# Stepwise replacements in an antibody against a cyanobacterial RNA-binding protein

The target is an RNA-binding protein from Cyanophyceae, or possibly one domain of it. An antibody Fv is modelled against one of its helices and the neighbouring strands.

Target sequence: MISPQTVATPNYRELAVFLIQPLLDTPEKLVISSETTLGGRKVRLRVAFAPTDKGRVFGRGGRTINAIRTVLECAARAANQDVNLEVYE

Starting antibody: VH: QVQLVQSGAEVKKPGASVKVSCKASGYNLTALGLNWMRQAPGQGLEWMGWIFALLGLLTYADKFQGRVTFTLDTSISTAYMELSRLRSDDTAVYYCARYMYLDPYNTWAIAIWGQGTLVTVSS VL: DVVMTQSPLSLPVTLGQPASISCRSSQSVLNGFGYNRLHWYLQKPGQSPQLLIYLASNRASGVPDRFSGSGSGTDFTLKISRVEAEDVGVYYCMQTAQLPDTFGQGTKLEIK

All structures and binding outcomes here are computed, not measured. H: and L: mark the antibody's heavy and light chains, and unprefixed residues belong to the target. Numbering is sequential along each chain.

At the start, the heavy chain covers a largely nonpolar stretch of the helix, formed by T70, V71, C74, A75 and A78. The light chain reaches the strands around K42, D82, V83 and N84, and both chains meet at R77. Each step modifies the incumbent, the best design so far.

## Step 1: L:L99Y

L:L99Y underperforms the starting design in silico by a wide margin and is dropped. This CDR-L3 leucine rests against R77 and has a backbone hydrogen bond with N80. The variant cannot be placed reliably on the target, so its contacts are unknown, but a rigid ring may be too bulky here.

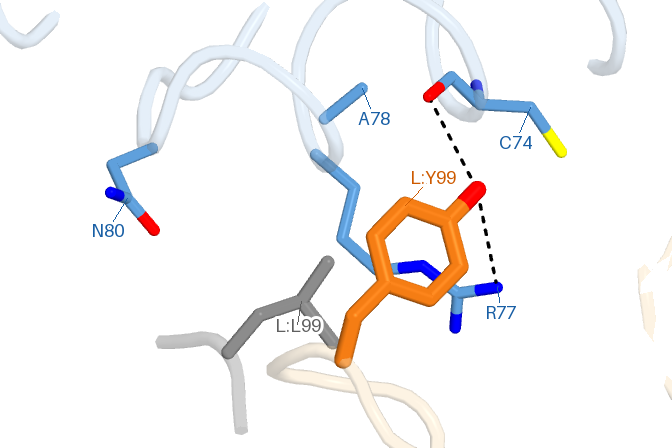
L:L99Y near C74, R77, A78 and N80, with the old side chain gray, the new one orange and target residues blue. Throughout, dashed lines are the polar contacts of just the one model drawn; the text goes by what most predictions agree on, which may be fewer bonds.

## Step 2: H:P104D + L:N31Y + L:F33E + L:D101I

H:P104D + L:N31Y + L:F33E + L:D101I comes out far behind in the prediction, with no dependable binding geometry. In the incumbent, H:P104 only grazes the target, L:N31 and L:F33 lie against D82, and L:D101 forms a salt bridge with R77. Putting glutamate beside the acidic D82 is a plausible cost, although no single replacement can be blamed.

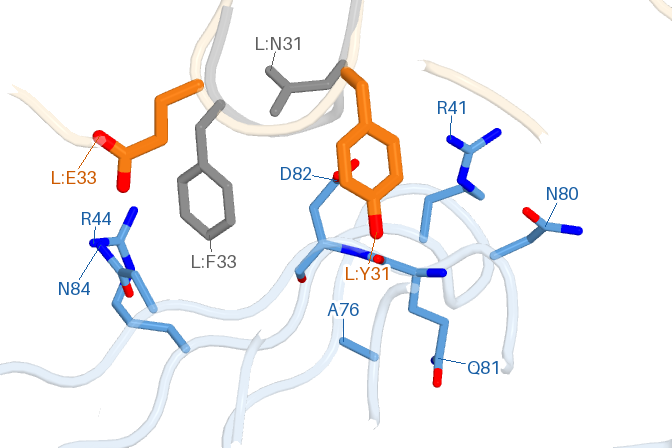
L:F33E and L:N31Y, overlaid on the earlier design's pose, near R41, R44, D82 and N84.

## Step 3: L:L99F

L:L99F is a much poorer predicted binder than the incumbent. Where leucine met R77 and N80, phenylalanine again leaves the complex uncertain. Since it lacks tyrosine's hydroxyl, the ring itself is the likely problem in both variants.

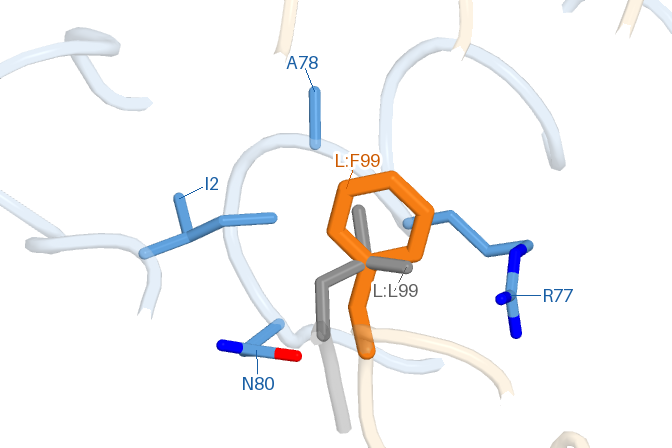
L:L99F with I2, R77, A78 and N80.

## Step 4: L:F33Y

L:F33Y underperforms in silico, so the starting design stays. The CDR-L1 phenylalanine lies across K42, D82, V83 and N84. Tyrosine keeps that packing and adds hydrogen bonds to the backbone of V43 and N84, so the contacts do not explain the loss. In general, a buried hydroxyl gives up its bonds to water, and new hydrogen bonds need not be a net gain.

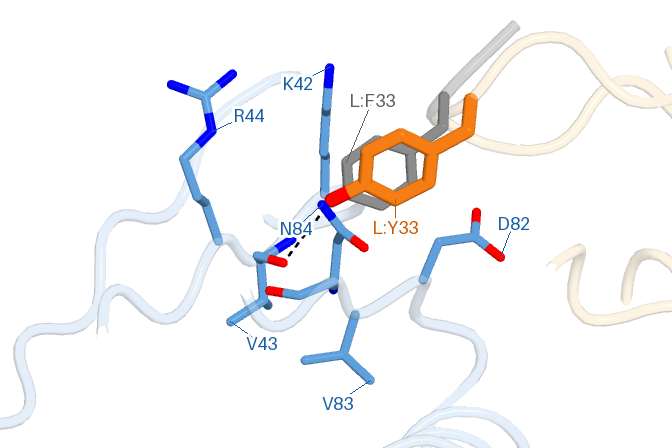
L:F33Y beside K42, V43, D82, V83 and N84.

## Step 5: H:L57I + L:F33D + L:Q98L + L:L99Y

With H:L57I + L:F33D + L:Q98L + L:L99Y, the design falls far behind in the prediction. In the incumbent, H:L57 contacts A78 and L:Q98 brushes N80; the variant has no trustworthy placement to compare. The set includes L:L99Y, already damaging alone, and trades the ring beside D82 for an acid, so it says little about the other two replacements.

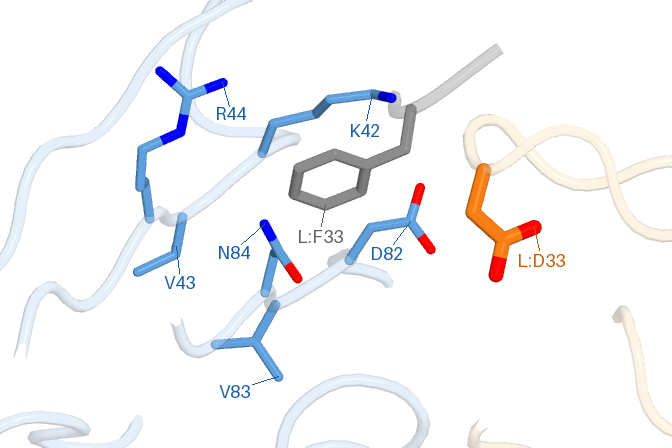
L:F33D with K42, R44, D82 and N84.

## Step 6: H:N106V + L:A97N

H:N106V + L:A97N outperforms the starting design in silico and becomes the incumbent. In CDR-H3, valine gives up asparagine's side-chain hydrogen bonds to T70 and E73, but still sits against E73 and has a backbone hydrogen bond with it. In CDR-L3, alanine hardly reached R41, whereas asparagine hydrogen-bonds to it. The gain could come from that polar link, from a nonpolar side chain against the helix, or from both.

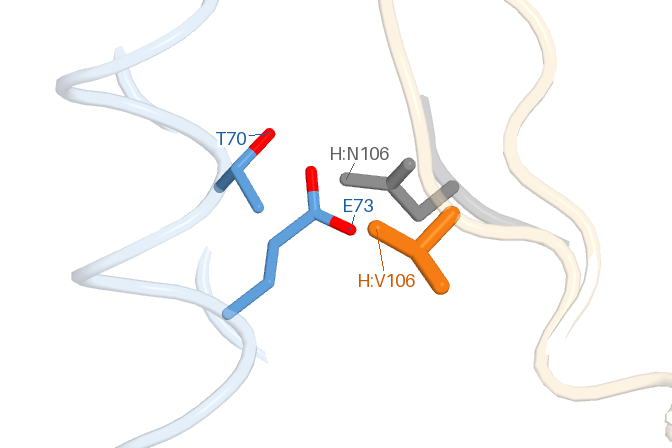
H:N106V beside T70 and E73.

## Step 7: H:L57I + H:P104G + H:Y105R + H:W108F

H:L57I + H:P104G + H:Y105R + H:W108F comes out ahead in the prediction, and all four are carried forward. Isoleucine keeps the contact with A78, and phenylalanine covers E73, C74 and R77 as tryptophan did. H:G104 and H:R105 stay at the fringe, like their predecessors.

The new packing appears elsewhere, with H:Y99 against R77 and H:Y101 against T70. A smaller ring and a flexible glycine may let CDR-H3 settle closer to the helix, though neither is tested alone.

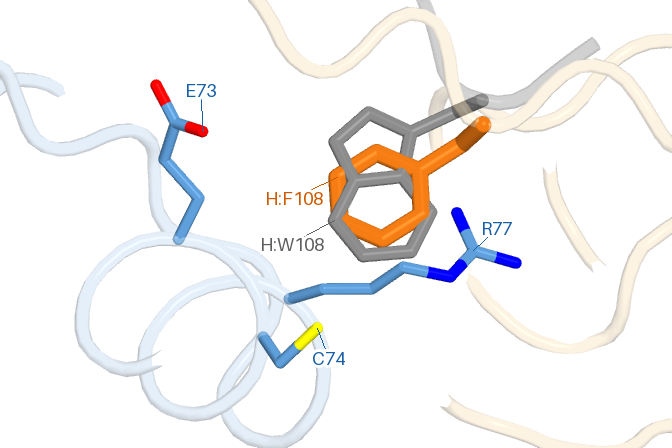
H:W108F with E73, C74 and R77.

## Step 8: L:Q98R

L:Q98R draws level with the incumbent in silico and is not kept. Glutamine hydrogen-bonds to R41 and leans on N80, while arginine loses those contacts and brings its positive charge near R41. That this costs so little suggests the position contributes little.

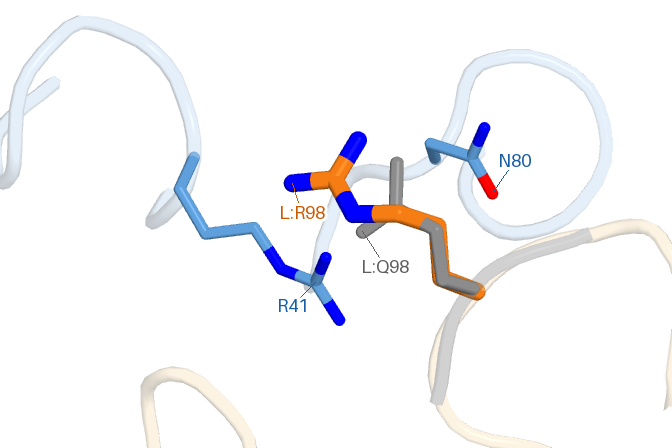
L:Q98R near R41 and N80.

## Step 9: H:Y101V + L:F33Y

H:Y101V + L:F33Y is about as good a predicted binder as the incumbent, which stays. Valine loses the hold that H:Y101 had on T70. L:Y33 again bonds to the backbone of V43 and N84, but lacks phenylalanine's contact with R44. The two effects may offset each other or both be small; in neither this step nor step 4 does the hydroxyl bring a net advance.

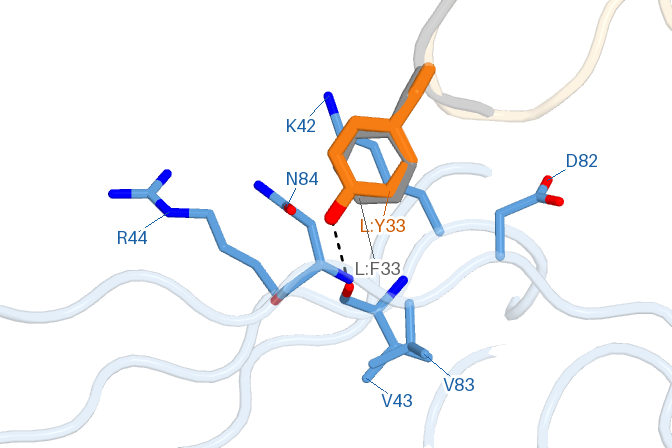
L:F33Y with K42, V43, R44, D82, V83 and N84.

## Step 10: H:Y99D + H:G104D + H:V106N + H:F108L

H:Y99D + H:G104D + H:V106N + H:F108L comes out behind in the prediction. H:D99 makes a salt bridge with R77 in place of tyrosine's hydrogen bond and packing, and H:D104 remains peripheral. Asparagine loses valine's close fit against T70 and E73, while leucine reaches R77 but no longer E73 or C74. The new charge pair apparently cannot make up for thinner coverage of the helix.

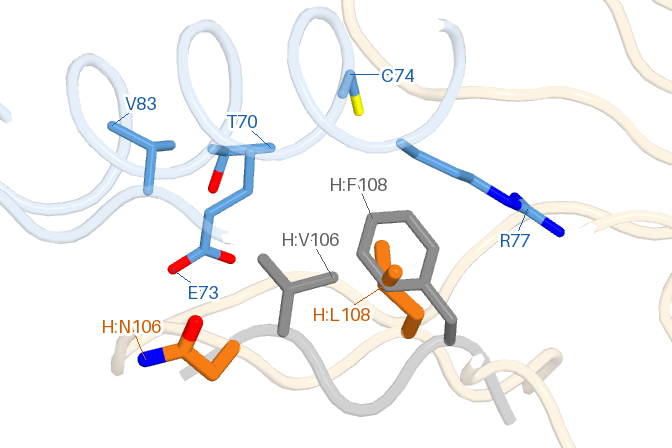
H:F108L and H:V106N with T70, E73, C74, R77 and V83.

## Step 11: H:I57L

Reverting with H:I57L leaves the prediction essentially unchanged, and isoleucine remains. Isoleucine sits against A78, whereas leucine only skims C74, A75 and A78. Either seems acceptable in CDR-H2, which suggests that the gain in step 7 came from the CDR-H3 replacements.

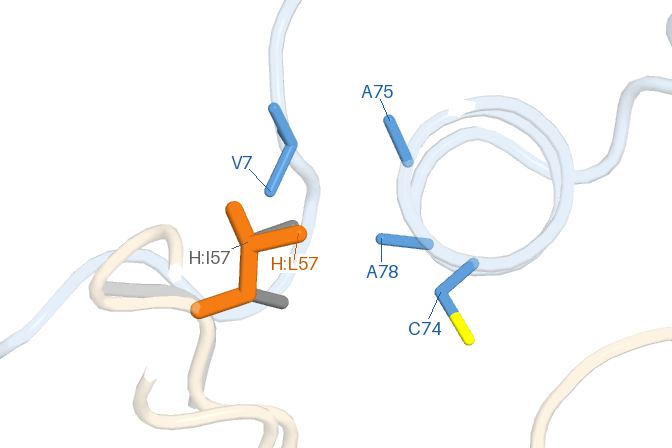
H:I57L near V7, C74, A75 and A78.

## Step 12: H:V106R + L:N97Y

H:V106R + L:N97Y is a poorer predicted binder and is set aside. Arginine gains a salt bridge with E73 and a hydrogen bond to N84, but leaves T70. Tyrosine keeps the backbone link with R41 and replaces asparagine's other hydrogen bond with packing. Nearby, L:G32 switches its backbone bond from D82 to K42, and L:L99 loses A78. These losses may outweigh the polar gains, but the two replacements cannot be judged separately.

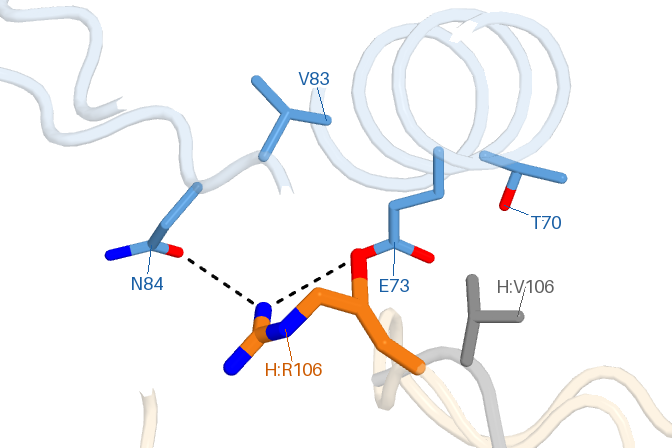
H:V106R with T70, E73, V83 and N84.

## Step 13: H:W50I + H:F52L + H:R105Y + L:F33D

H:W50I + H:F52L + H:R105Y + L:F33D underperforms heavily in silico. H:W50 covered C74 and A78, and L:F33 spanned the strands, yet neither successor keeps a stable contact. H:L52 touches C74 and A75 instead of V71 and C74, and H:Y105 is as marginal as arginine was. The antibody shifts on the target, and H:L54 and H:L55 also lose V71. Removing broad aromatic surfaces from both chains probably unseats it.

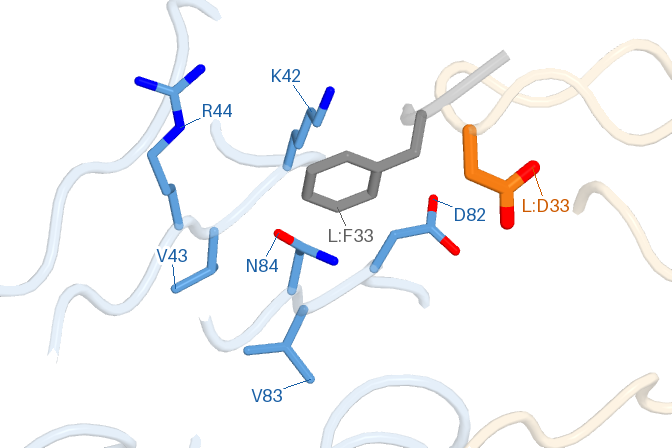
L:F33D beside K42, V43, R44, D82, V83 and N84.

## Step 14: L:D101Y

L:D101Y is a better predicted binder and takes over as the incumbent. It exchanges a salt bridge with R77 for packing against the same residue. Arginine's flat charged group and aliphatic stem suit an aromatic neighbour, whereas burying aspartate means stripping away tightly held water.

That may explain the gain, but other contacts change too. H:R105 gains a hydrogen bond to N84, and backbone bonds form between H:V106 and T70 and between L:G32 and K42. Meanwhile, H:Y99 lets go of R77, and L:N97 loses a hydrogen bond to R41.

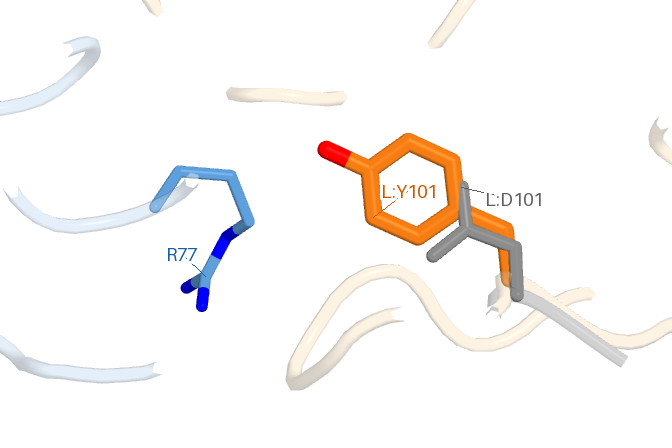
L:D101Y beside R77.

## Step 15: H:V106P + L:L99V

H:V106P + L:L99V trails the incumbent in the prediction and is dropped. Proline still touches T70, but the backbone hydrogen bond disappears, consistent with its lack of an amide hydrogen. The shorter L:V99 keeps the backbone bond with N80 but no longer packs against R77 or A78. H:Y101 also loses T70, and H:R105 loses N84. Either replacement could be responsible.

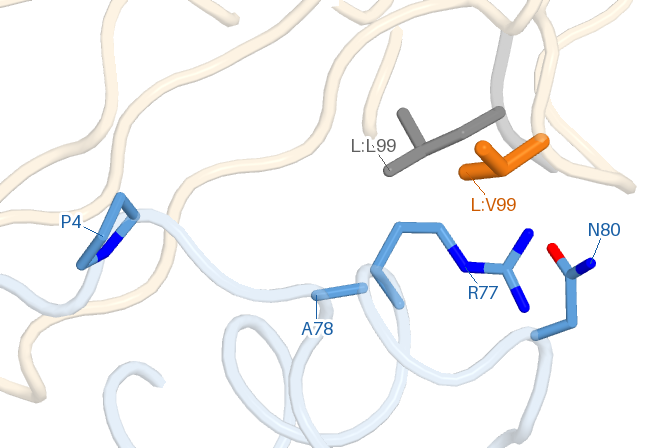
L:L99V with P4, R77, A78 and N80.

## The resulting design

The best design is the one from step 14, a far better predicted binder than the start, with a confidently modelled interface. It carries H:L57I + H:P104G + H:Y105R + H:N106V + H:W108F + L:A97N + L:D101Y.

Final antibody: VH: QVQLVQSGAEVKKPGASVKVSCKASGYNLTALGLNWMRQAPGQGLEWMGWIFALLGILTYADKFQGRVTFTLDTSISTAYMELSRLRSDDTAVYYCARYMYLDGRVTFAIAIWGQGTLVTVSS VL: DVVMTQSPLSLPVTLGQPASISCRSSQSVLNGFGYNRLHWYLQKPGQSPQLLIYLASNRASGVPDRFSGSGSGTDFTLKISRVEAEDVGVYYCMQTNQLPYTFGQGTKLEIK

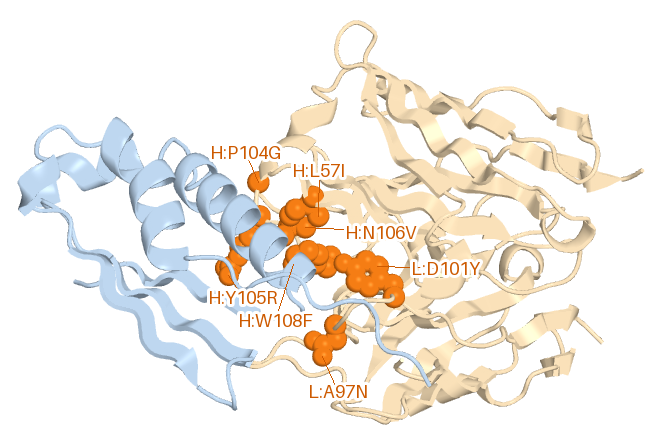
The whole final complex, with the target pale blue, the antibody pale orange and side chains that differ from the start as orange spheres.

## What this target wants from a binder

The predictions favor aromatic and aliphatic cover along the helix. H:W50, H:F52, H:L54 and H:L55 shield the stretch from V71 to A78, while H:F108, L:L99 and L:Y101 surround R77. Tyrosine is preferred to aspartate at L:101, the only gain traced to a single replacement. At L:99 leucine seems the best size: rings fare far worse, and valine appears in a losing pair.

On the strands, the predictions favor phenylalanine at L:33, with tyrosine offering no advantage. Valine at H:106 against T70 and asparagine at L:97 beside R41 are supported as a pair. H:G104 and H:R105 also arrived in a group, with the arginine ending in a salt bridge to E73. H:57 and L:98 tolerate the alternatives tested singly.

The changes to avoid, on this computed evidence, are rings at L:99 and probably also acids at L:33 and the loss of aromatic cover over C74. Extra hydrogen bonds or salt bridges do not reliably improve predicted binding here, especially when packing is lost along the way.